# Refining a minibinder against a Streptomyces GIY-YIG protein

The target is a GIY-YIG domain-containing protein from Streptomyces, and the sequence shown may be just one domain of it.

Target sequence: MVQNPAQFDTKLDQPEPQTDEPFPMVRVYALLDAHRRSVYIGVTAGDEEVRAYRHWVRRYDLDVQRWNPRLAEWLRSLDGPPLVSRICEAPYAQRHLVEGAAIVAYRQAGYLLPLNVRVGQRWTDEGRARIGAGMRRYRAKQRAAALAV

The site centres on a largely nonpolar helix face running from target Leu97 to Ala109. Around it lie a strand spanning Ser85 to Glu89, loops bearing Gln94 and Trp123, and a helix carrying Arg128. The binder has 65 residues and meets this surface with two helices.

Starting binder: QSEDEEMLQYAKQALKFLENFLESKQKEDPKDEKDRERKEEDIELLKLVIKIFKEMIKELEKELQ

The two are predicted to dock like this:
Amino acid sequence: MVQNPAQFDTKLDQPEPQTDEPFPMVRVYALLDAHRRSVYIGVTAGDEEVRAYRHWVRRYDLDVQRWNPRLAEWLRSLDGPPLVSRICEAPYAQRHLVEGAAIVAYRQAGYLLPLNVRVGQRWTDEGRARIGAGMRRYRAKQRAAALAV
Amino acid sequence: QSEDEEMLQYAKQALKFLENFLESKQKEDPKDEKDRERKEEDIELLKLVIKIFKEMIKELEKELQ
Repeated sequence: MVQNPAQFDTKLDQPEPQTDEPFPMVRVYALLDAHRRSVYIGVTAGDEEVRAYRHWVRRYDLDVQRWNPRLAEWLRSLDGPPLVSRICEAPYAQRHLVEGAAIVAYRQAGYLLPLNVRVGQRWTDEGRARIGAGMRRYRAKQRAAALAV
Repeated sequence: QSEDEEMLQYAKQALKFLENFLESKQKEDPKDEKDRERKEEDIELLKLVIKIFKEMIKELEKELQ
């Protein structure tokens, strides 16, 4: 009955964003420590509660952690599972814009964001370049989807 | 046009999704008192996200003019 743990979790451990449907929506979400003092802002194409649970239970799994070792380290420092809050949904192409706005908003609300450093610096030239790259990938996938029929 | 003008158009699309999401979230009935309190906090934070996003869009519009 019990399967190999790696086999059990393969569907739930997929990295973002690997599912690319035409006009995909993503969830922008917050993981908060139990005392609501610090937060991590994340983006997922799947369910954010499932994503957060997977991050939490796998926080010591070295194969999973290579995706985001700083997140794993932060999760290991928590007293228990993080609180999960869906901030909003957004189209995949604009995920970095919405994520950036969420980071700024949570900082203005007084939260510490130890992991969301670069995006929280507002609209830098680097941030704009990252957003532009995301938009180019989105348009390329739209063109590829149109041709695949 | 330029990539910046396309980015602005996509950002305005994203703002519309955020505003529709806020409206939908405000219409949801809470399950209990704890859910109501969490929902109110989430709504206030989402309003701030939308405010920040509008400010970012205004910045982009200014740069393109």

All structures and outcomes here are a model's predictions, not laboratory measurements. Each design is made from, and compared with, the reference: the best design so far, initially the starting binder. Changes always refer to binder residues.

## 1. Glu55→Asn

Glu55→Asn makes the binder less likely to bind, by the model. Glu55, on helix 2, has no lasting contact with the target, yet the variant cannot be placed with confidence. Contacts do not explain this, though asparagine's weaker preference for helices may contribute.

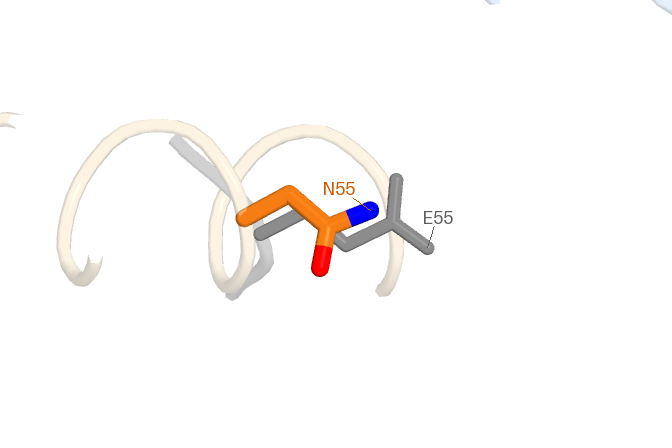
Glu55→Asn, with no target residue near enough to draw; close-ups show the old side chain in gray, the new one in orange and target residues in blue. Throughout, dashed lines are the polar contacts of just the one model drawn; the discussion ignores those that don't recur across predictions.

## 2. Ile52→Tyr

With Ile52→Tyr, the model finds binding less likely. Ile52, on helix 2, rests against target Ala101, Val104 and Ala105, whereas the tyrosine variant has no reliable placement. A long aromatic side chain probably fits these small residues less well than compact isoleucine.

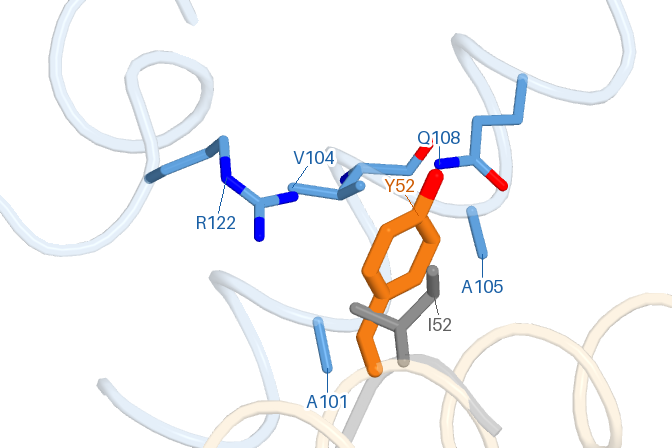
Ile52→Tyr, overlaid on the earlier pose, near target Ala101, Val104 and Ala105.

## 3. Leu18→Ile + Leu48→Ile

The pair Leu18→Ile + Leu48→Ile lowers the predicted chance of binding. Leu18 on helix 1 touches target Cys88 and Val98, and Leu48 on helix 2 touches Ala105. The variant's position is uncertain. Isoleucine branches closer to the backbone than leucine, which may spoil either fit.

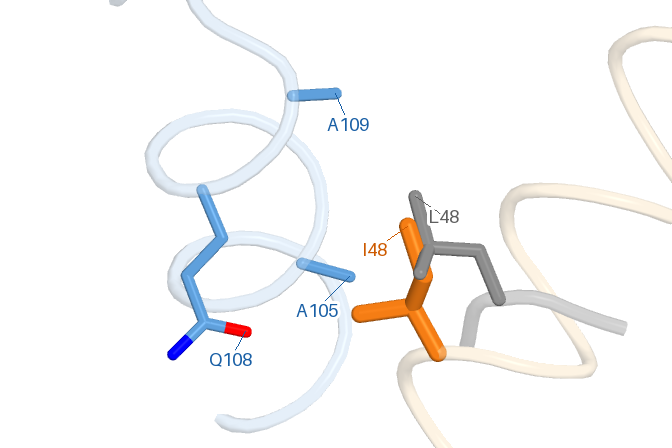
Leu48→Ile beside target Ala105, Gln108 and Ala109.

## 4. Tyr10→Trp + Met56→Leu

A design with Tyr10→Trp + Met56→Leu is less likely to bind, by the model. Tyr10 on helix 1 forms a backbone hydrogen bond with target Gln94 and lies against Met135, Tyr138 and Arg139. Met56 on helix 2 touches Ala101 and Trp123. No dependable pose emerges, and either the larger ring or the less flexible leucine could be responsible.

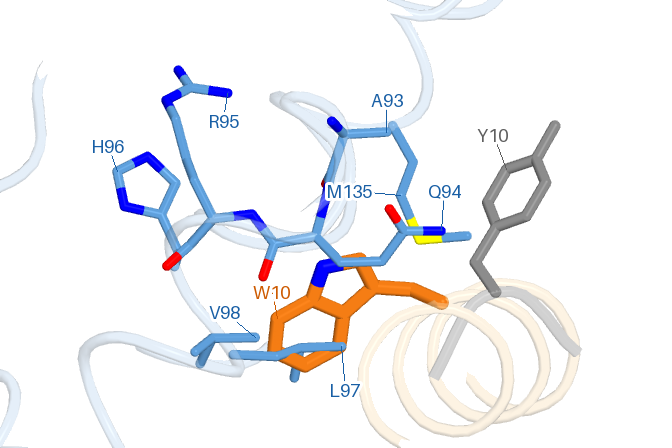
Tyr10→Trp, overlaid on the earlier pose, near target Gln94, Leu97 and Met135.

## 5. Leu48→Ile + Glu59→Ala

For Leu48→Ile + Glu59→Ala, binding is again predicted to be less likely. On helix 2, Leu48 covers target Ala105, while Glu59 only grazes Arg122 and Trp123. The model cannot settle on a pose. Leu48→Ile is a suspect because design 3 shares it, but it is not tested alone.

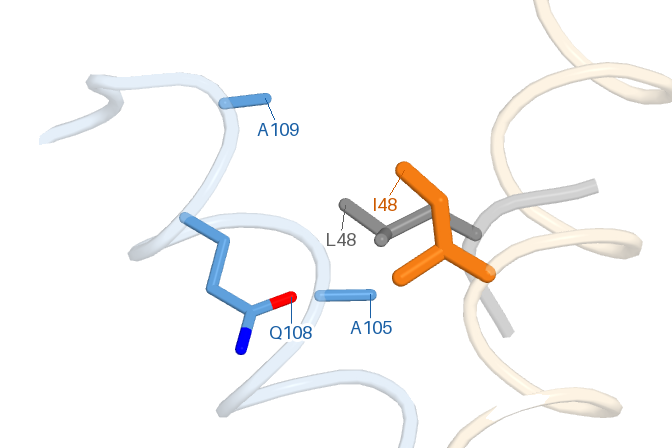
Leu48→Ile with target Ala105, Gln108 and Ala109.

## 6. Tyr10→Ser

Tyr10→Ser is more likely to bind, by the model, and becomes the reference. Serine at this helix 1 position hydrogen-bonds to target Gln94 but gives up the ring's packing against Met135, Tyr138 and Arg139. Binder Met7 and Leu60 also leave Trp123. A small polar group may suit Gln94 without crowding, so more contact is not always better.

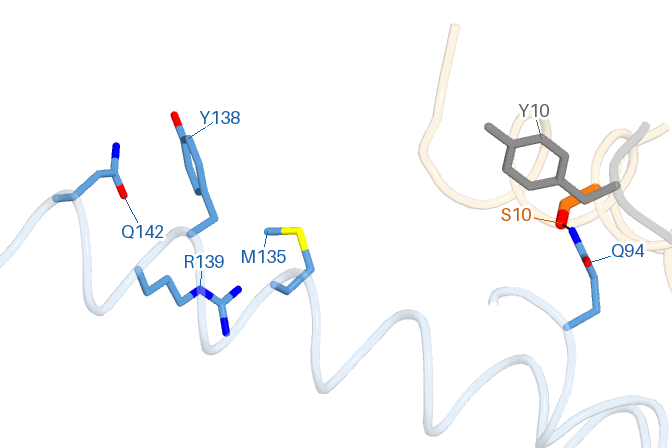
Tyr10→Ser near target Gln94, Met135, Tyr138 and Arg139.

## 7. Phe21→Ser + Lys27→Ala

Together, Phe21→Ser + Lys27→Ala make binding far more likely in the model, and both are carried forward. On helix 1, Phe21 lies against target Cys88 and Glu89, while Ser21 keeps the Cys88 contact. Position 27 has no persistent contact in either form.

The binder shifts: its Lys25 hydrogen-bonds to the backbone of target Arg86, its Met7 reaches Leu97, and its Glu63 loses a salt bridge to Arg128. Removing the ring may let helix 1 settle against the strand, though the helix-favoring alanine could also contribute.

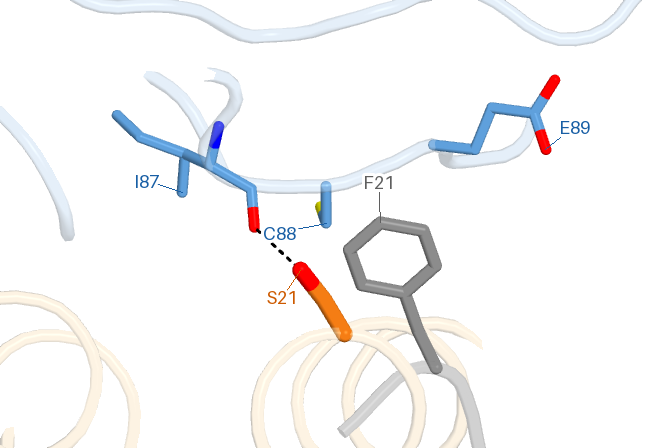
Phe21→Ser beside target Ile87, Cys88 and Glu89.

## 8. Met7→Glu

Met7→Glu leaves the design about as likely to bind, by the model, so the reference stays. Methionine, early in helix 1, touches target Leu97, while glutamate finds no lasting partner. That nonpolar contact appears dispensable.

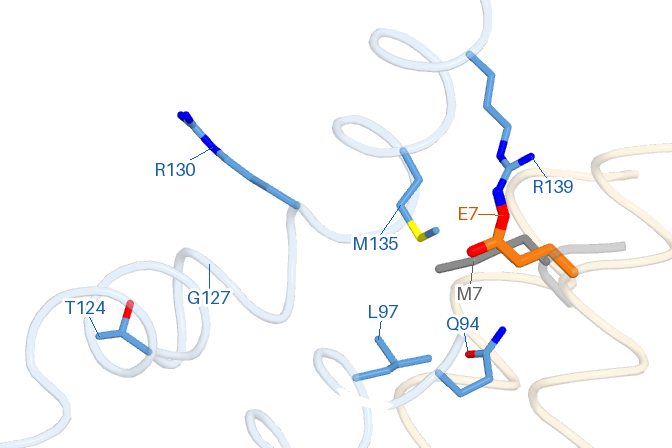
Met7→Glu near target Gln94, Leu97 and Arg130.

## 9. Leu45→Glu + Phe53→Leu

The model rates Leu45→Glu + Phe53→Leu far less likely to bind. On helix 2, Leu45 sits against target Tyr106 and Tyr111, and Phe53 covers Leu97, Val98 and Ala101. The variant has no trustworthy pose. Burying a charge and shrinking a central hydrophobic side chain could both be costly, but their effects cannot be separated.

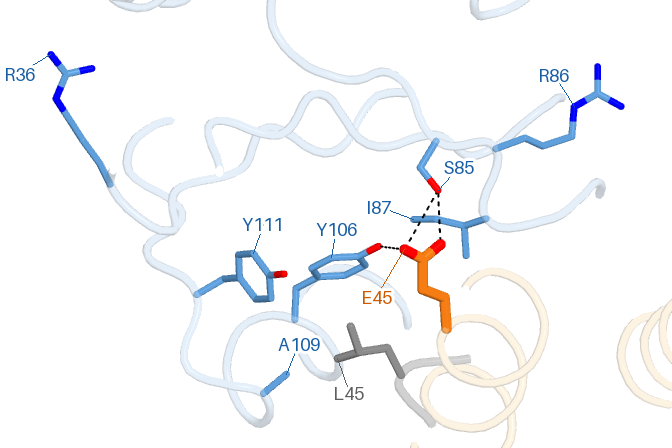
Leu45→Glu near target Ile87, Tyr106 and Tyr111.

## 10. Met7→Tyr + Met56→His

With Met7→Tyr + Met56→His, the predicted chance of binding is essentially unchanged, and neither is kept. Tyr7 on helix 1 retains target Leu97 and adds Arg122. His56 on helix 2 retains Trp123 and adds Arg128, and binder Asp4 now touches Met135. This edge of the site seems to accept rings without rewarding them.

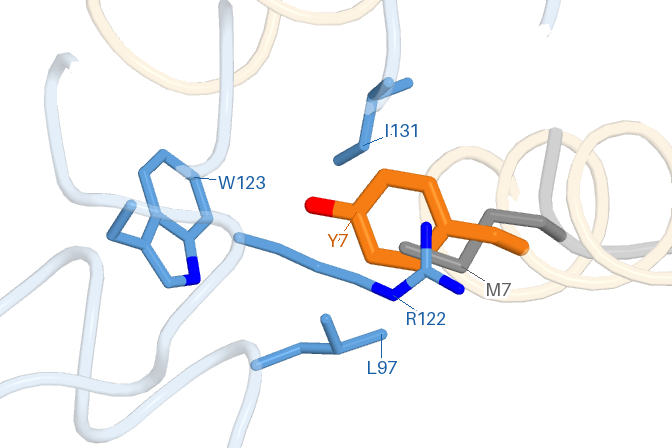
Met7→Tyr, with the old binder overlaid on the new pose, near target Leu97, Arg122 and Trp123.

## 11. Ala14→Asn + Asp42→Gln

Ala14→Asn + Asp42→Gln is less likely to bind, by the model. On helix 1, Asn14 keeps alanine's contact with target Gln94 and brings a polar group against nonpolar Val98. On helix 2, Gln42 touches Ser85 but lacks aspartate's hydrogen bond to it. Binder Leu46 gains Ile87, while Lys25 loses its bond to Arg86. Either change could account for the decline.

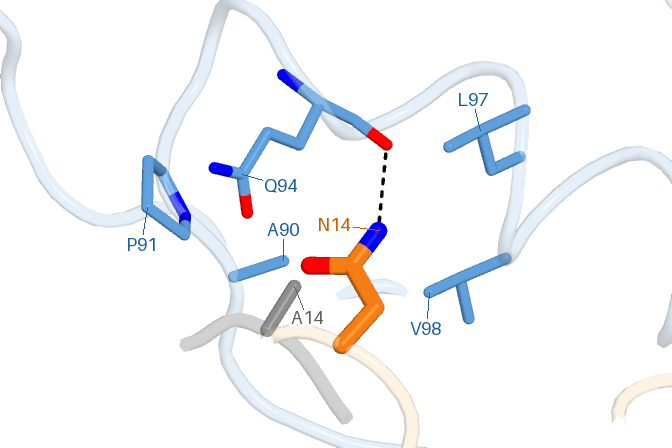
Ala14→Asn among target Pro91, Gln94 and Val98.

## 12. Asp42→Asn

The model sees Asp42→Asn as about equally likely to bind, and the reference stands. Asparagine matches aspartate in size and preserves the hydrogen bond from helix 2 to target Ser85. The negative charge therefore seems unnecessary.

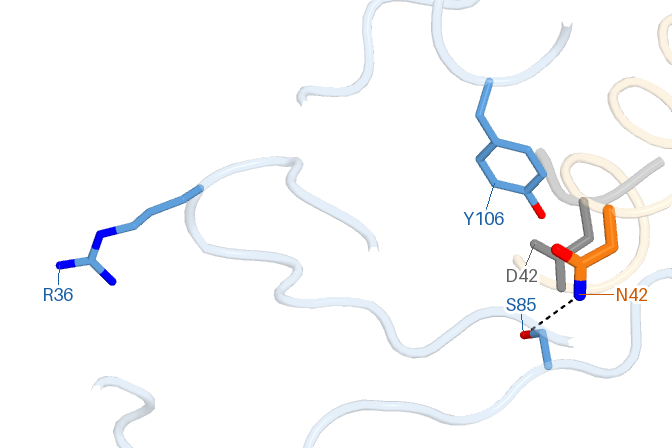
Asp42→Asn near target Arg36, Ser85 and Tyr106.

## 13. Asp42→Arg + Leu48→Val

Combining Asp42→Arg + Leu48→Val on helix 2 makes predicted binding far less likely. Arg42 touches target Ser85 but hydrogen-bonds to the Val84 backbone instead, while Val48 still meets Ala105. Binder Leu46 gains Ile87, and Ala14 leaves Gln94. The long arginine may displace the binder, although the smaller valine could share the blame.

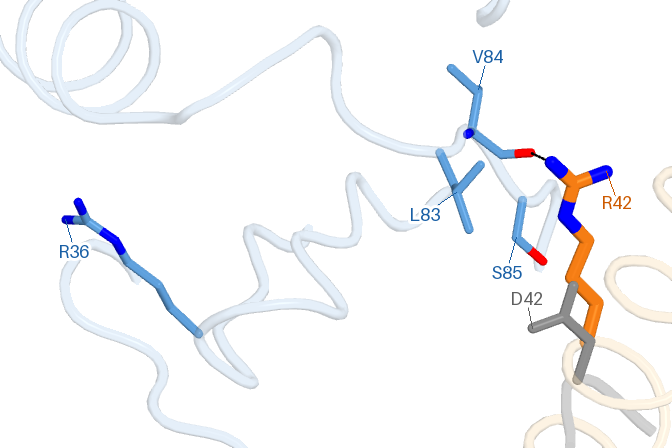
Asp42→Arg near target Arg36, Val84 and Ser85.

## 14. Leu60→Lys

Leu60→Lys gives a design more likely to bind, by the model, and it becomes the reference. Leu60, late in helix 2, has no stable target contact, whereas lysine lies against Trp123. The pose shifts, and binder Met7 trades Leu97 for Trp123, Arg128 and Ile131. Lysine's long chain suits an aromatic face, which may outweigh the repulsion from nearby target Arg128.

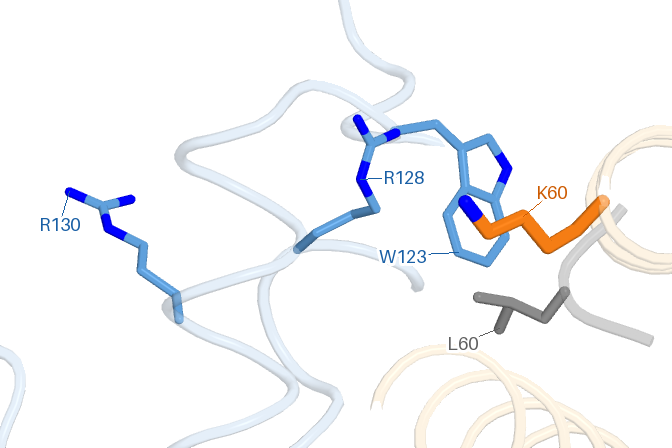
Leu60→Lys near target Trp123, Arg128 and Arg130.

## 15. Asp42→Tyr

After Asp42→Tyr, the model considers binding far less likely. Aspartate links helix 2 to target Ser85 by a hydrogen bond, and the tyrosine variant cannot be positioned reliably. Alongside the asparagine, glutamine and arginine designs, this suggests that position 42 needs a short polar side chain.

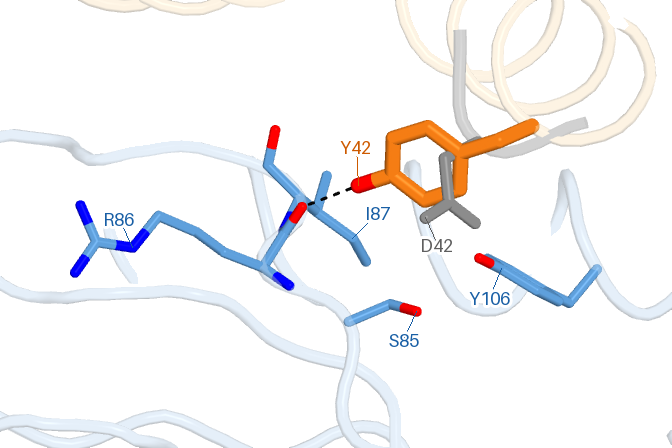
Asp42→Tyr near target Ser85, Ile87 and Tyr106.

## 16. Lys51→Glu

Lys51→Glu is neither more nor less likely to bind, by the model, and is not kept. Neither side chain at this helix 2 position holds a target contact. Binder Met7 loses Arg128 and Ile131, and Lys60 is no longer close to Arg128, with no evident net effect.

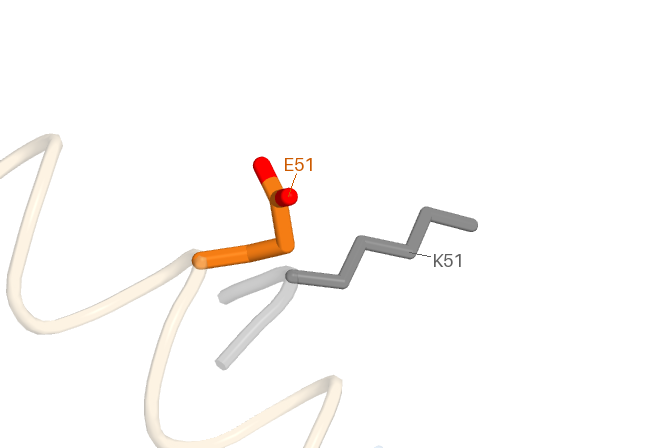
Lys51→Glu, with no target residue near enough to draw.

## 17. Val49→Met

By the model, Val49→Met makes binding less likely. Valine on helix 2 nestles against target Ala101, Ala102 and Ala105, while methionine reaches Ile87 and leaves Ala105. The binder shifts: its Gln13 gains a hydrogen bond to Gln94, but Ser10 stops packing there and Met7 loses Arg128 and Ile131. The longer side chain probably disturbs a close fit over the alanines.

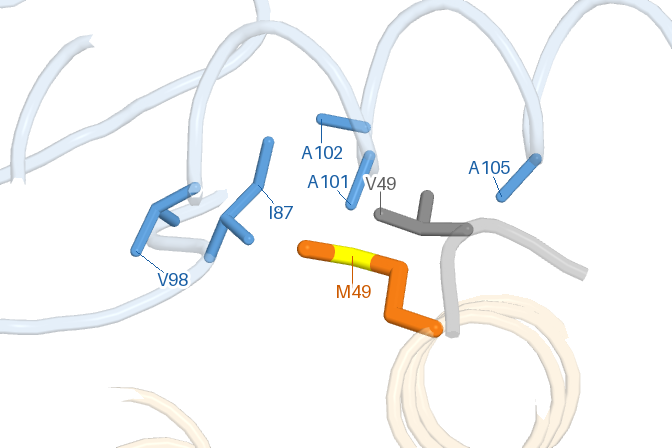
Val49→Met among target Ile87, Ala101, Ala102 and Ala105.

## 18. Ile52→Tyr + Glu55→Asn

Made together on helix 2, Ile52→Tyr + Glu55→Asn leave the binder less likely to bind in the model, as each did alone earlier. Tyr52 keeps target Ala101 and Val104 but loses Ala105, and position 55 still has no steady partner. Binder Ser21 moves its backbone partner from Glu89 to Ile87, which Leu46 now touches and Lys25 leaves. The ring again seems a poorer fit, though asparagine may add its own cost.

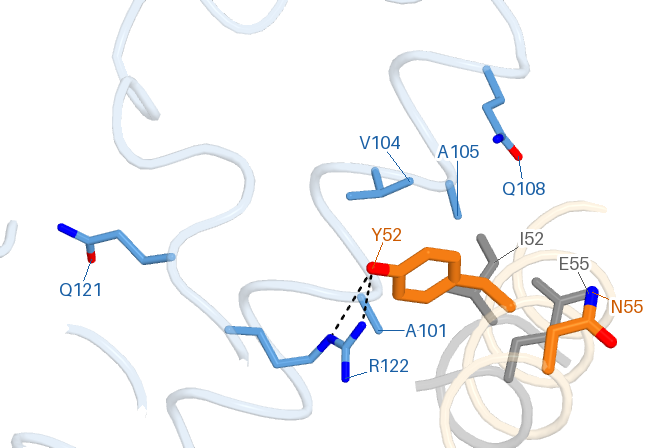
Ile52→Tyr + Glu55→Asn near target Ala101, Val104 and Ala105.

## The resulting binder

Design 14 is the best overall, carrying Tyr10→Ser + Phe21→Ser + Lys27→Ala + Leu60→Lys. By the model, it is far more likely to bind than the starting binder, and its interface is predicted with confidence.

Final binder: QSEDEEMLQSAKQALKFLENSLESKQAEDPKDEKDRERKEEDIELLKLVIKIFKEMIKEKEKELQ

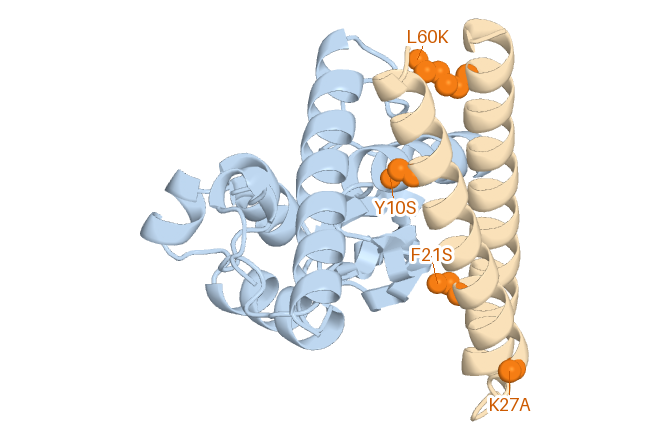
The final complex, with the target in pale blue, the binder in pale orange and side chains that differ from the start as orange spheres.

## What this target wants from a binder

The predictions favor a close hydrophobic fit along the target helix from Leu97 to Tyr106. Binder Leu45, Leu48, Val49, Ile52 and Phe53 supply it, with Phe17 and Leu18 covering the neighboring Met25, Pro91, Cys88 and Val98. Compact aliphatic side chains suit positions 49 and 52, while the case for keeping residues 18, 45, 48 and 53 rests on paired changes.

Around this core, the model prefers small polar side chains: serine at 10 for target Gln94, aspartate or asparagine at 42 for Ser85, and probably serine at 21, adopted together with Ala27, for the Glu89 backbone. Lysine at 60 is favored beside Trp123, while positions 7 and 51 tolerate the alternatives tried.

The predictions argue against bulky rings at 10, 42 and 52, a longer chain at 49, asparagine at 55, and probably a charge at 45. Extra contacts alone do not make a design more likely to bind in the model.